A binder for this site must cover exposed hydrophobic side chains while accommodating the charged groups and polar backbone around them, on a surface made partly of helices and partly of loops. The target is a phage ABA sandwich domain-containing protein from Paenibacillaceae, and the starting design is a helical minibinder of 69 residues.

Target sequence: MSFEKKFTLNVDSAKKVVSWRVSDDLSVEDSKKAKDMILNAVSKFNNGEVNLLIDNRGMMVNGKPIVFKPEVNEIWEQTQKEIFPKLAKCAVLCCSVIMKMQMDRIARSSGISEVQKSFWNDDPQVMKKEAYDFLGITSNALVDSVTV

Starting binder sequence: MSKYVKRVEKTIEKALKGEYKNNQETFDEFSKILRELTEDDDIDEEDEYDQVAEMDKLIKKFAKYIKKQ

Predicted complex (target, then binder):
């Protein structure tokens, strides 16, 4: 599967939201490429200005949650540390409770747990609404485009 | 049942008996077990996915229980 099918990023300059979707397992190389795209996208905003909406609801293979390898998680931890000065709020839509647990640990390790919230619910529309309420938005071009 | 899935069950039992300081400490133990599973070279990729799915099922049930408290 090509990187472009695994990782999609969107910038909503008007609402000051950077959003991305992860749809498959990511290699170390995939994760480095995603990091570069994320850093470039958030660099356009002033400190404390950008909201993040991260859509990991599709990180499943054959109904089983994908768990990143430790070396991949290290790249994501570093990415979160580097983008922290730019963040206002960050919402993560999780595919599983294991992912929510892992994302919560990464947020603590990277020092962004004060502004980041991870969402998981058996009903994906409930977790989307909760994330939108947390960010103060009612729509997002990338997250709303997912057919369930 | 794998030793990792059994450890998740045991961790849940300890949490329900009040042996952990708070829920974050319980979830830290789940995270440790998950890390050890993903680092275990004796476990192939398909078996890893199966064990993660089983751990997810158990942890999900526990998470719903404590949310109702």
């Amino acid at each position: 599967m090509s990187f472009e099918k695994k990782f999609t990023l969107n910038v909503d300059s008007a609402k000051k939201v950077v959003s991305w979707r992860v749809s498959d397992d990511l290699s170390v190389e995939d994760s480095k490429k995603a990091k570069d795209m994320i850093l470039n996208a958030v660099s356009k905003f002033n400190n404390g200005e950008v909201n993040l909406l991260i859509d990991n609801r599709g990180m499943m293979v054959n109904g089983k949650p994908i768990v990143f390898k430790p070396e991949v998680n290290e790249i994501w931890e570093q990415t979160q540390k580097e983008i922290f000065p730019k963040l206002a709020k960050c919402a993560v839509l999780c595919c599983s409770v294991i992912m929510k647990m892992q994302m919560d640990r990464i947020a603590r390790s990277s020092g962004i747990s004060e502004v980041q919230k991870s969402f998981w619910n058996d009903d994906p529309q409930v977790m989307k609404k909760e994330a939108y309420d947390f960010l103060g938005i009612t729509s997002n071009a990338l997250v709303d485009s997912v057919t369930v | 049942m794998s030793k990792y899935v059994k450890r998740v069950e045991k961790t849940i039992e300890k949490a329900l008996k009040g042996e952990y300081k708070n829920n974050q400490e319980t979830f830290d133990e789940f995270s440790k077990i998950l890390r050890e599973l993903t680092e275990d070279d004796d476990i192939d990729e398909e078996d890893e996915y199966d064990q993660v799915a089983e751990m997810d099922k158990l942890i999900k049930k526990f998470a719903k229980y404590i949310k109702k408290q």

Every structure and binding effect described here is computed, and none is measured. Each variant makes substitutions in the incumbent, the best binder up to that point.

## Variant 1: D50S

Binder Asp50, on helix 3, forms a salt bridge with target Lys64. Judged against the starting design, D50S confers diminished predicted binding and is dropped. Serine hydrogen-bonds to the same lysine, while binder Tyr49 loses contact with target Ile66. The small side chain may support this target loop less well.

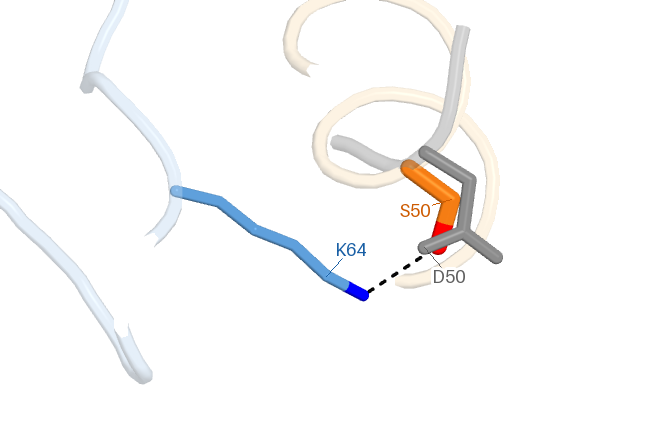
D50S beside target Lys64, with the old side chain gray, the new one orange and the target in blue. In every panel, a dashed line is a polar contact in that particular model; only those that persist from model to model count as bonds in the text.

## Variant 2: L34F, T38V, D56L

On binder helix 2, Leu34 rests against target Val67, Ile98 and Met101, and Thr38 against target Val67. On helix 3, Asp56 touches target Pro65 and Ile98 and hydrogen-bonds to the target backbone at Val97 and Ile98. Under these substitutions, predicted affinity falls sharply. No reliable bound arrangement emerges. Leucine cannot make the hydrogen bonds of aspartate, a plausible cause, although the other changes may contribute.

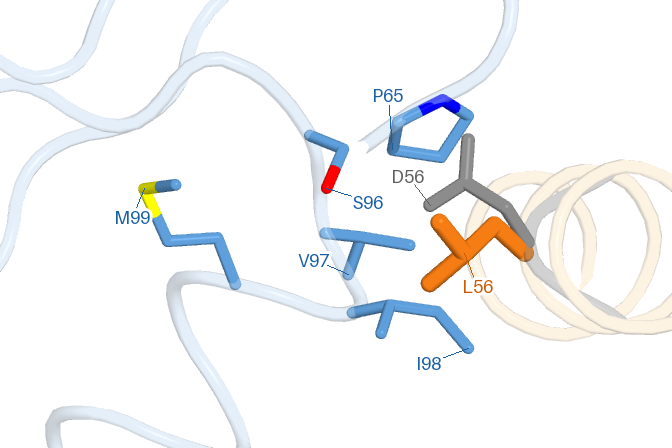
D56L laid onto the incumbent's pose, with target Pro65 and Ser96 to Met99.

## Variant 3: E39N, D56N, K64R

Binder Glu39 touches target Pro70, Asp56 bonds to the target backbone, and the binder's own Lys64 pairs with target Asp122. With all three replaced, the binder is predicted to underperform the incumbent by a wide margin. Its placement becomes uncertain. Asparagine may accept backbone hydrogen bonds less strongly than aspartate, but that effect is not isolated.

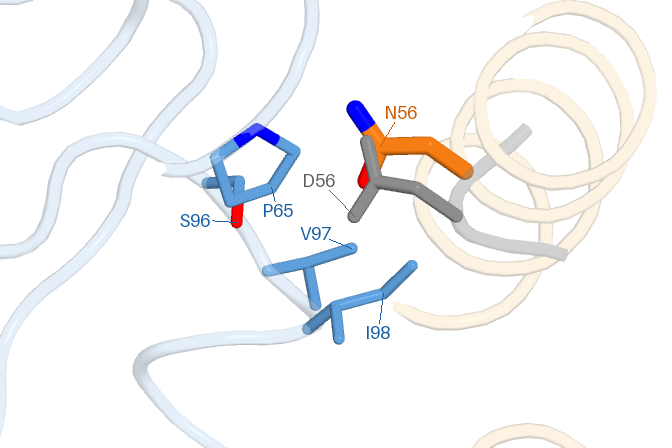
D56N with target Pro65, Ser96, Val97 and Ile98.

## Variant 4: L34I

Binder Leu34 sits on the hydrophobic patch of target Val67, Ile98 and Met101. Predicted affinity after L34I is improved, and this variant becomes the incumbent. Isoleucine keeps the Val67 and Ile98 contacts but leaves Met101. Binder Asp28 gains a salt bridge to target Arg105, while binder Ile59 loses target Val97 and Met101. Branching closer to the backbone may let helix 2 sit more favorably on the patch.

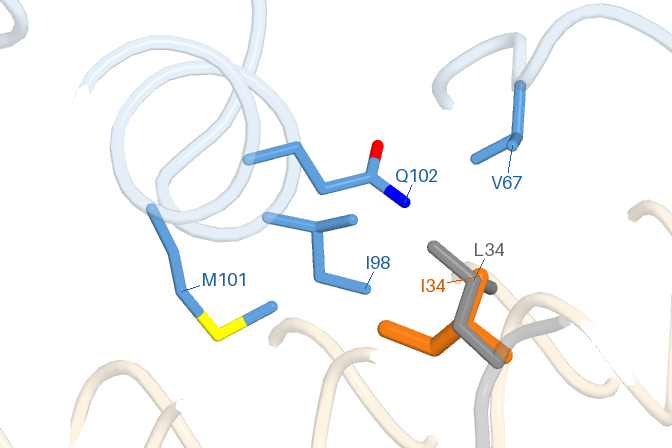
L34I with target Val67, Ile98, Met101 and Gln102.

## Variant 5: S31A, E39K, K60D

Binder Ser31 grazes target Met101, Gln102 and Arg105, and binder Glu39 touches target Pro70. On helix 3, Lys60 lies against target Val97 and Trp120 and pairs with target Asp122. After these substitutions, predicted affinity is much lower. The complex is too uncertain to assign contacts. Repulsion between the new Asp60 and target Asp122 is one possible contributor.

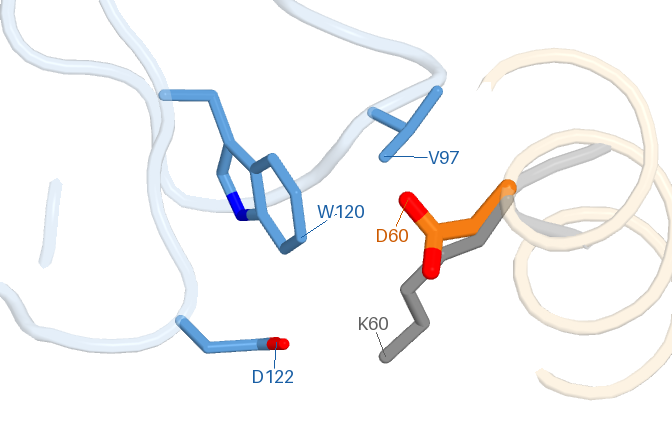
K60D laid onto the incumbent's pose, with target Val97, Trp120 and Asp122.

## Variant 6: E46H

Binder Glu46, on helix 3, has no persistent target contact. Against the incumbent, E46H confers essentially no change in predicted binding and is not kept. Histidine only brushes target Lys64, and binder Asp56 picks up target Ser96. The position is probably too peripheral to matter much.

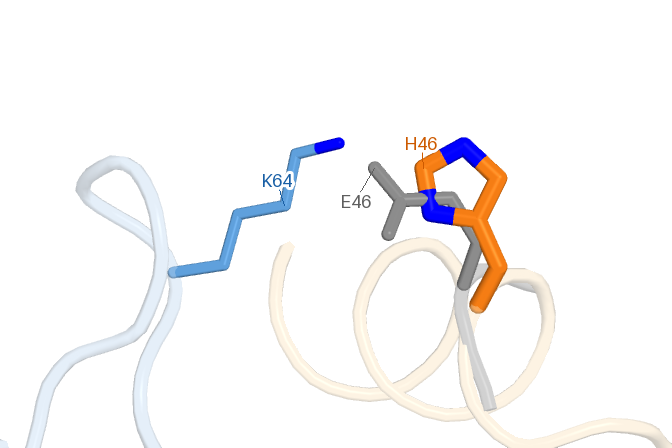
E46H beside target Lys64.

## Variant 7: I34N, E48Y, D50F

Binder Ile34 contacts target Val67 and Ile98, while binder Glu48 and Asp50 pair with target Lys69 and Lys64, respectively. Under these substitutions, computed affinity drops steeply. No dependable binding mode remains. Placing a polar amide on the hydrophobic patch while removing both acids plausibly imposes several penalties at once.

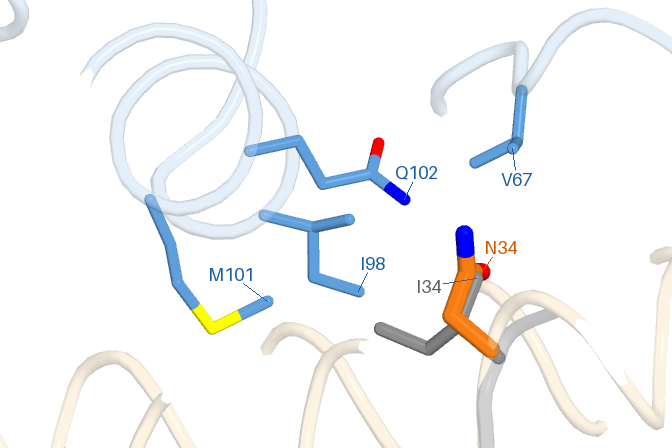
I34N laid onto the incumbent's pose, with target Val67, Ile98, Met101 and Gln102.

## Variant 8: F27W

Binder Phe27, on helix 2, lies against target Met101. With F27W in place, the binder roughly matches the incumbent in predicted affinity, so phenylalanine stays. Tryptophan meets the same methionine, and binder Asp56 gains target Ser96. There appears to be room for a larger ring but little for it to add.

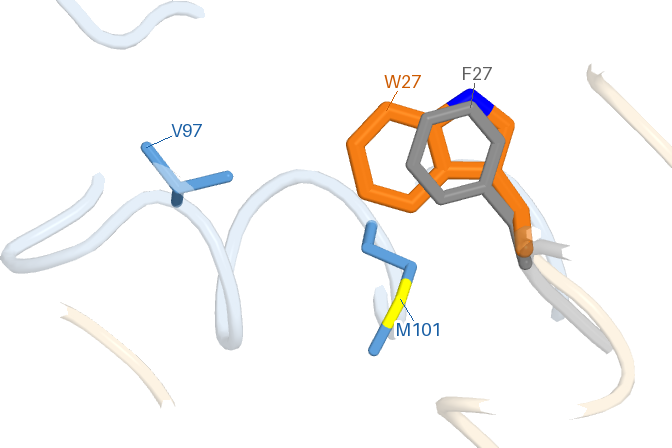
F27W with target Val97 and Met101.

## Variant 9: F27M, D28Q, A53L

Binder Phe27 touches target Met101, Asp28 pairs with target Arg105, and Ala53 on helix 3 sits against target Lys64. Predicted affinity after these substitutions is greatly reduced. The binder cannot be placed reliably. Leucine may crowd the target loop, although loss of the ring or the charge could also be responsible.

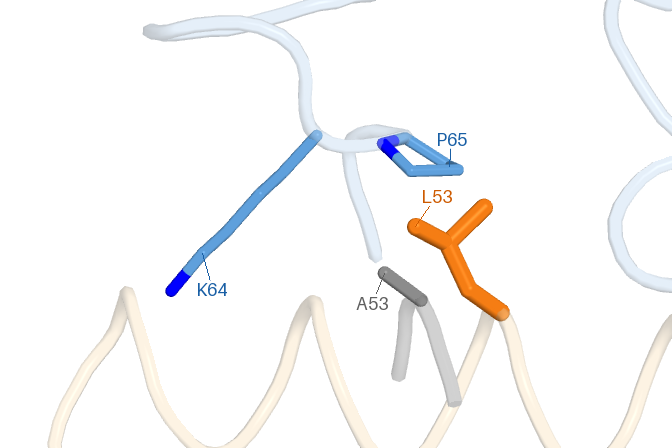
A53L with target Lys64 and Pro65.

## Variant 10: E46F, D56E, K60Q

Binder Glu46 has no lasting partner, Asp56 bonds to the target backbone, and Lys60 contacts target Val97, Trp120 and Asp122. After these substitutions, modelled affinity is far lower. Phe46 finds no partner either, while Glu56 preserves the backbone bonds. Gln60 keeps the packing but loses the salt bridge to target Asp122, and binder Asp28 parts from target Arg105. The lost charge pairs may explain the decline, but no substitution can be singled out.

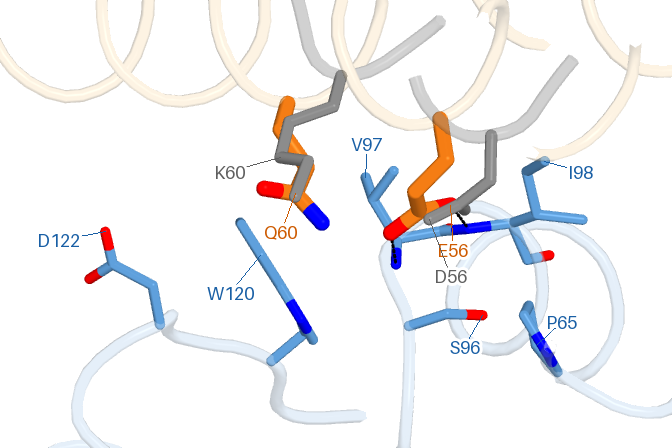
D56E and K60Q with target Pro65, Ser96 to Ile98, Trp120 and Asp122.

## Variant 11: Y49D

Binder Tyr49, on helix 3, lies against target Val61 and Lys64 and hydrogen-bonds to target Asp25. Relative to the incumbent, Y49D confers greatly diminished predicted binding. Aspartate barely reaches the lysine. Binder Asp28 loses target Arg105 and binder Lys60 loses target Val97, though binder Ile59 regains target Val97 and Met101. A short acid probably leaves the nonpolar loop surface uncovered and may repel target Asp25.

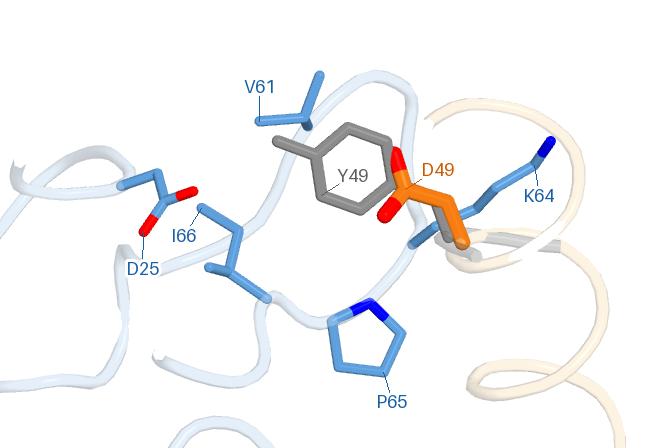
Y49D with target Asp25, Val61 and Lys64 to Ile66.

## Variant 12: Y49F

This substitution removes only the hydroxyl of binder Tyr49, its link to target Asp25. Under Y49F, predicted affinity goes down sharply. The ring still meets target Val61 and Lys64, and binder Ile59 gains target Val97, but the hydrogen bond disappears, as does the bridge from binder Asp28 to target Arg105. An aromatic ring here may need that polar anchor to sit favorably.

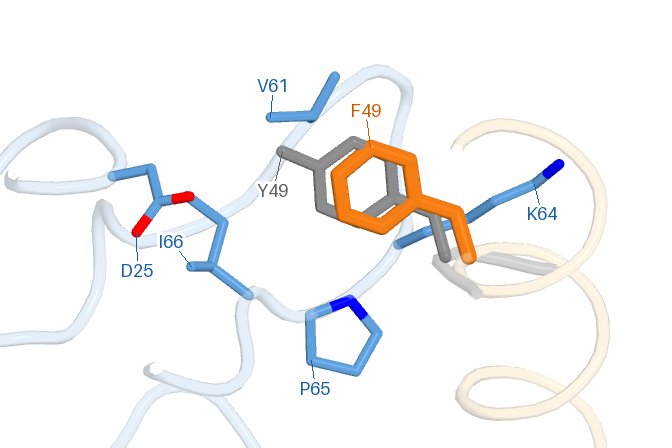
Y49F with target Asp25, Val61 and Lys64 to Ile66.

## Variant 13: A53G

The methyl group of binder Ala53 rests on target Lys64. With A53G in place, the binder is predicted to underperform the incumbent. Glycine only skims target Lys64 and Pro65, and binder Asp56 loses its bond to the backbone of target Ile98, although binder Ile59 gains target Val97. Poorer packing and a more flexible helix are likely reasons.

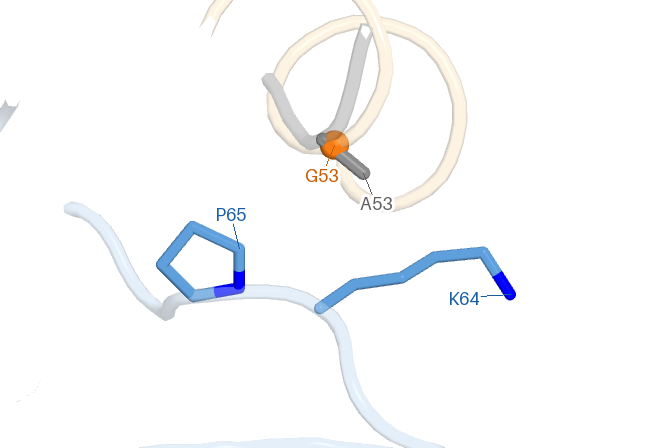
A53G with target Lys64 and Pro65.

## Variant 14: D50Q

Binder Asp50 pairs with target Lys64. Predicted affinity after D50Q is essentially unchanged, and aspartate is retained. Glutamine lies against the lysine without a salt bridge. The charge thus seems dispensable if the side chain offers enough packing, which serine may be too short to supply.

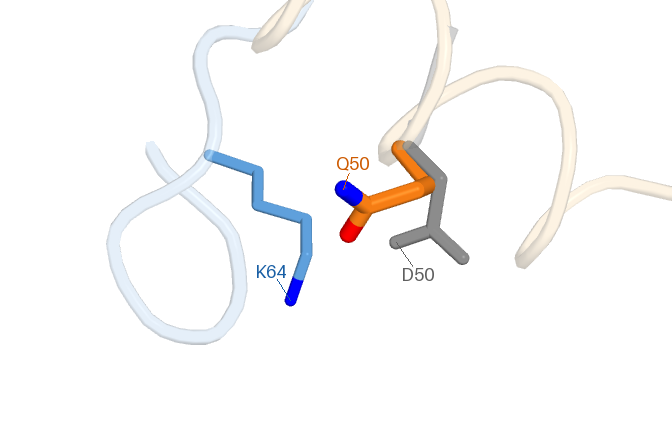
D50Q beside target Lys64.

## Variant 15: F27M, I34L, D56P

Binder Phe27 touches target Met101, Ile34 touches target Val67 and Ile98, and Asp56 bonds to the target backbone. After these substitutions, expected affinity is much lower. The bound geometry is unresolved. Proline is a likely contributor, since it removes the carboxylate and tends to distort a helix, but it is not tested alone.

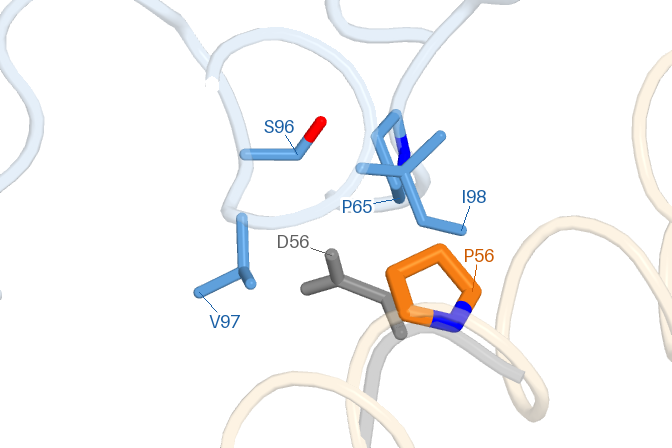
D56P laid onto the incumbent's pose, with target Pro65 and Ser96 to Ile98.

## Variant 16: F30L, E46R, D50E

Binder Phe30, on helix 2, touches target Met101, Glu46 has no regular partner, and Asp50 pairs with target Lys64. Against the incumbent, these substitutions confer diminished computed binding. Leu30 keeps the methionine contact, Arg46 stays unengaged, and Glu50 touches the lysine without a salt bridge. Binder Arg35 now approaches the like-charged target Arg105, and Asp56 loses its bond to the backbone of target Ile98. Binder Tyr49 and Lys60 also shed packing as Ile59 gains some. Together these shifts suggest a less favorable seating of the helices.

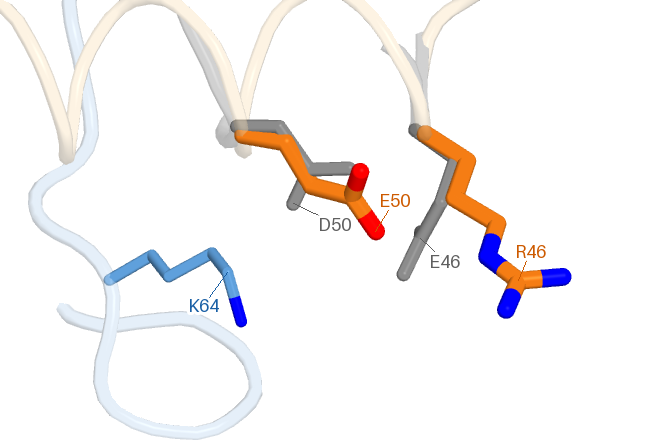
D50E and E46R with target Lys64.

## Variant 17: Q24N, F27M, I34M

Along binder helix 2, Gln24 touches and hydrogen-bonds to target Arg108, Phe27 meets target Met101, and Ile34 meets target Val67 and Ile98. Under these substitutions, predicted affinity falls steeply. No trustworthy contacts are available to explain it. A shorter amide and two flexible methionines may fit the target less precisely.

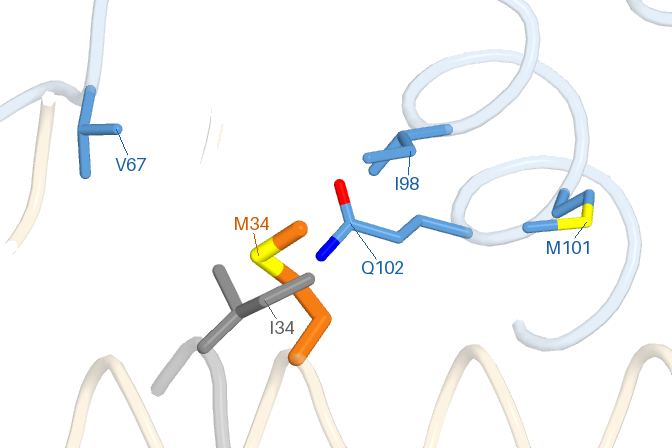
I34M with target Val67, Ile98, Met101 and Gln102.

## Variant 18: S31D, Y49L, D56E

Binder Ser31, on helix 2, lightly touches target Met101, Gln102 and Arg105. Binder Tyr49 contacts target Asp25, Val61 and Lys64, and Asp56 bonds to the target backbone. With all three replaced, the binder is predicted to outperform the incumbent and takes its place.

Asp31 hydrogen-bonds to target Gln102 and takes over the salt bridge to target Arg105 from binder Asp28. Leu49 lies against target Val61 and Ile66, and Glu56 keeps the backbone bonds while touching target Pro65, Ser96 and Val97. Binder Arg35 gains target Pro70 and binder Lys64 gains target Trp120. Binder Thr38 leaves target Val67, and binder Glu45 no longer sits near the like-charged target Asp25.

The acid at position 31 plausibly suits its polar neighbors, and leucine may fit the loop without the anchor that a ring seems to need. Credit belongs to the combination, since D56E also appears in the much poorer variant 10.

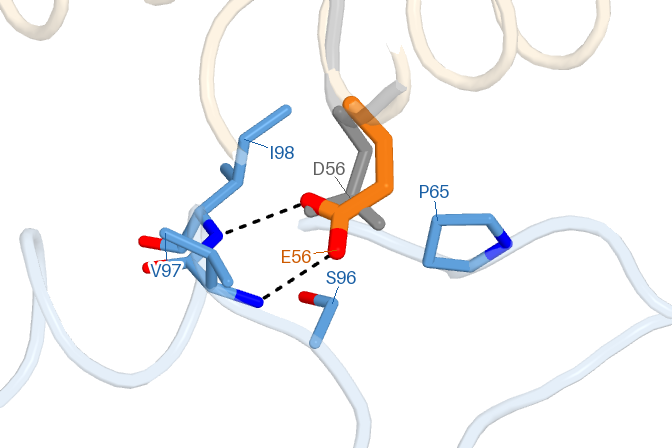
D56E with target Pro65, Ser96, Val97 and Ile98.

## Variant 19: D44S, I59A, F62Y

Binder Ile59, on helix 3, touches target Ile98, whereas binder Asp44, in a loop, and Phe62, on helix 3, make no persistent target contact. After these substitutions, predicted affinity is lower, and the incumbent stands. Ser44 and Tyr62 remain unengaged. Binder Ala59 and Ala63 meet target Val97, and binder Lys64 loses target Trp120. Reduced hydrophobic bulk may be the cause, though effects on the binder's own fold cannot be excluded.

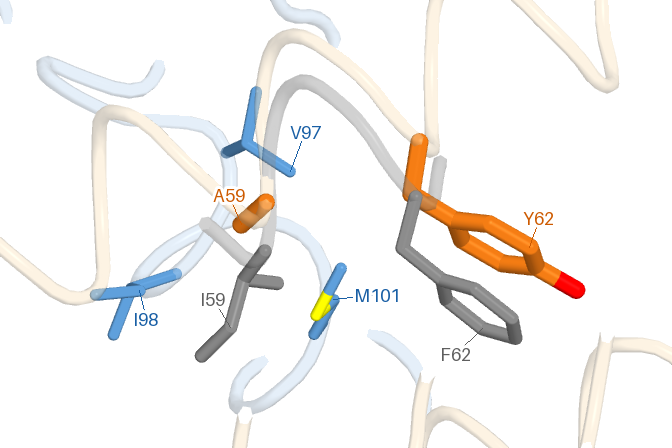
I59A and F62Y with target Val97, Ile98 and Met101.

## Overall design and target preferences

The best design is variant 18, which carries S31D, L34I, Y49L and D56E. It is predicted to bind far better than the starting design, and its interface is modelled with confidence.

Final binder sequence: MSKYVKRVEKTIEKALKGEYKNNQETFDEFDKIIRELTEDDDIDEEDELDQVAEMEKLIKKFAKYIKKQ

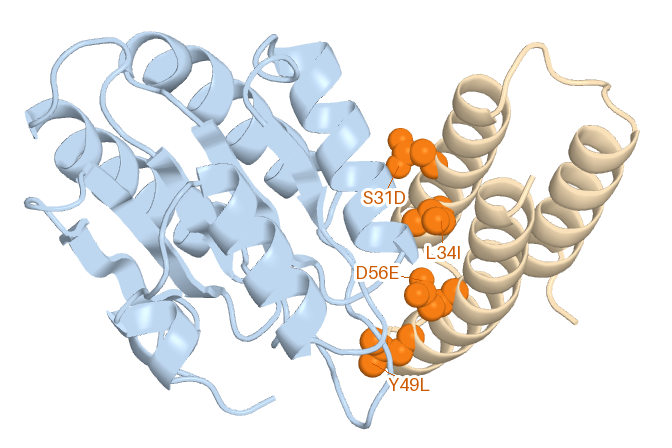
The final complex, with the target pale blue, the binder pale orange and side chains that differ from the start as orange spheres.

The predictions favor a hydrophobic center, with binder Ile34 on target Val67 and Ile98, flanked by binder Val52 and Ile59, and aromatic rings at binder positions 27 and 30 over target Met101. Beside it, they favor an acid at binder position 56 that accepts hydrogen bonds from the backbone of target Val97 and Ile98. Every variant lacking that acid fares much worse, although each carries other substitutions too.

Against the target loop, they favor alanine at binder position 53, aspartate or glutamine at 50, and tyrosine at 49, or leucine there alongside Asp31 and Glu56. At the rim they favor complementary charge: binder Asp28, Asp31 and Glu48 face target Arg108, Arg105 and Lys69, respectively, and binder Lys60 and Lys64 face target Asp122 and Trp120.

The predictions argue directly against aspartate or phenylalanine at binder position 49, serine at 50 and glycine at 53. Less directly, through combined substitutions, they disfavor a polar residue at 34, a bulky one at 53, a small one at 59 and loss of the positive charge at 60.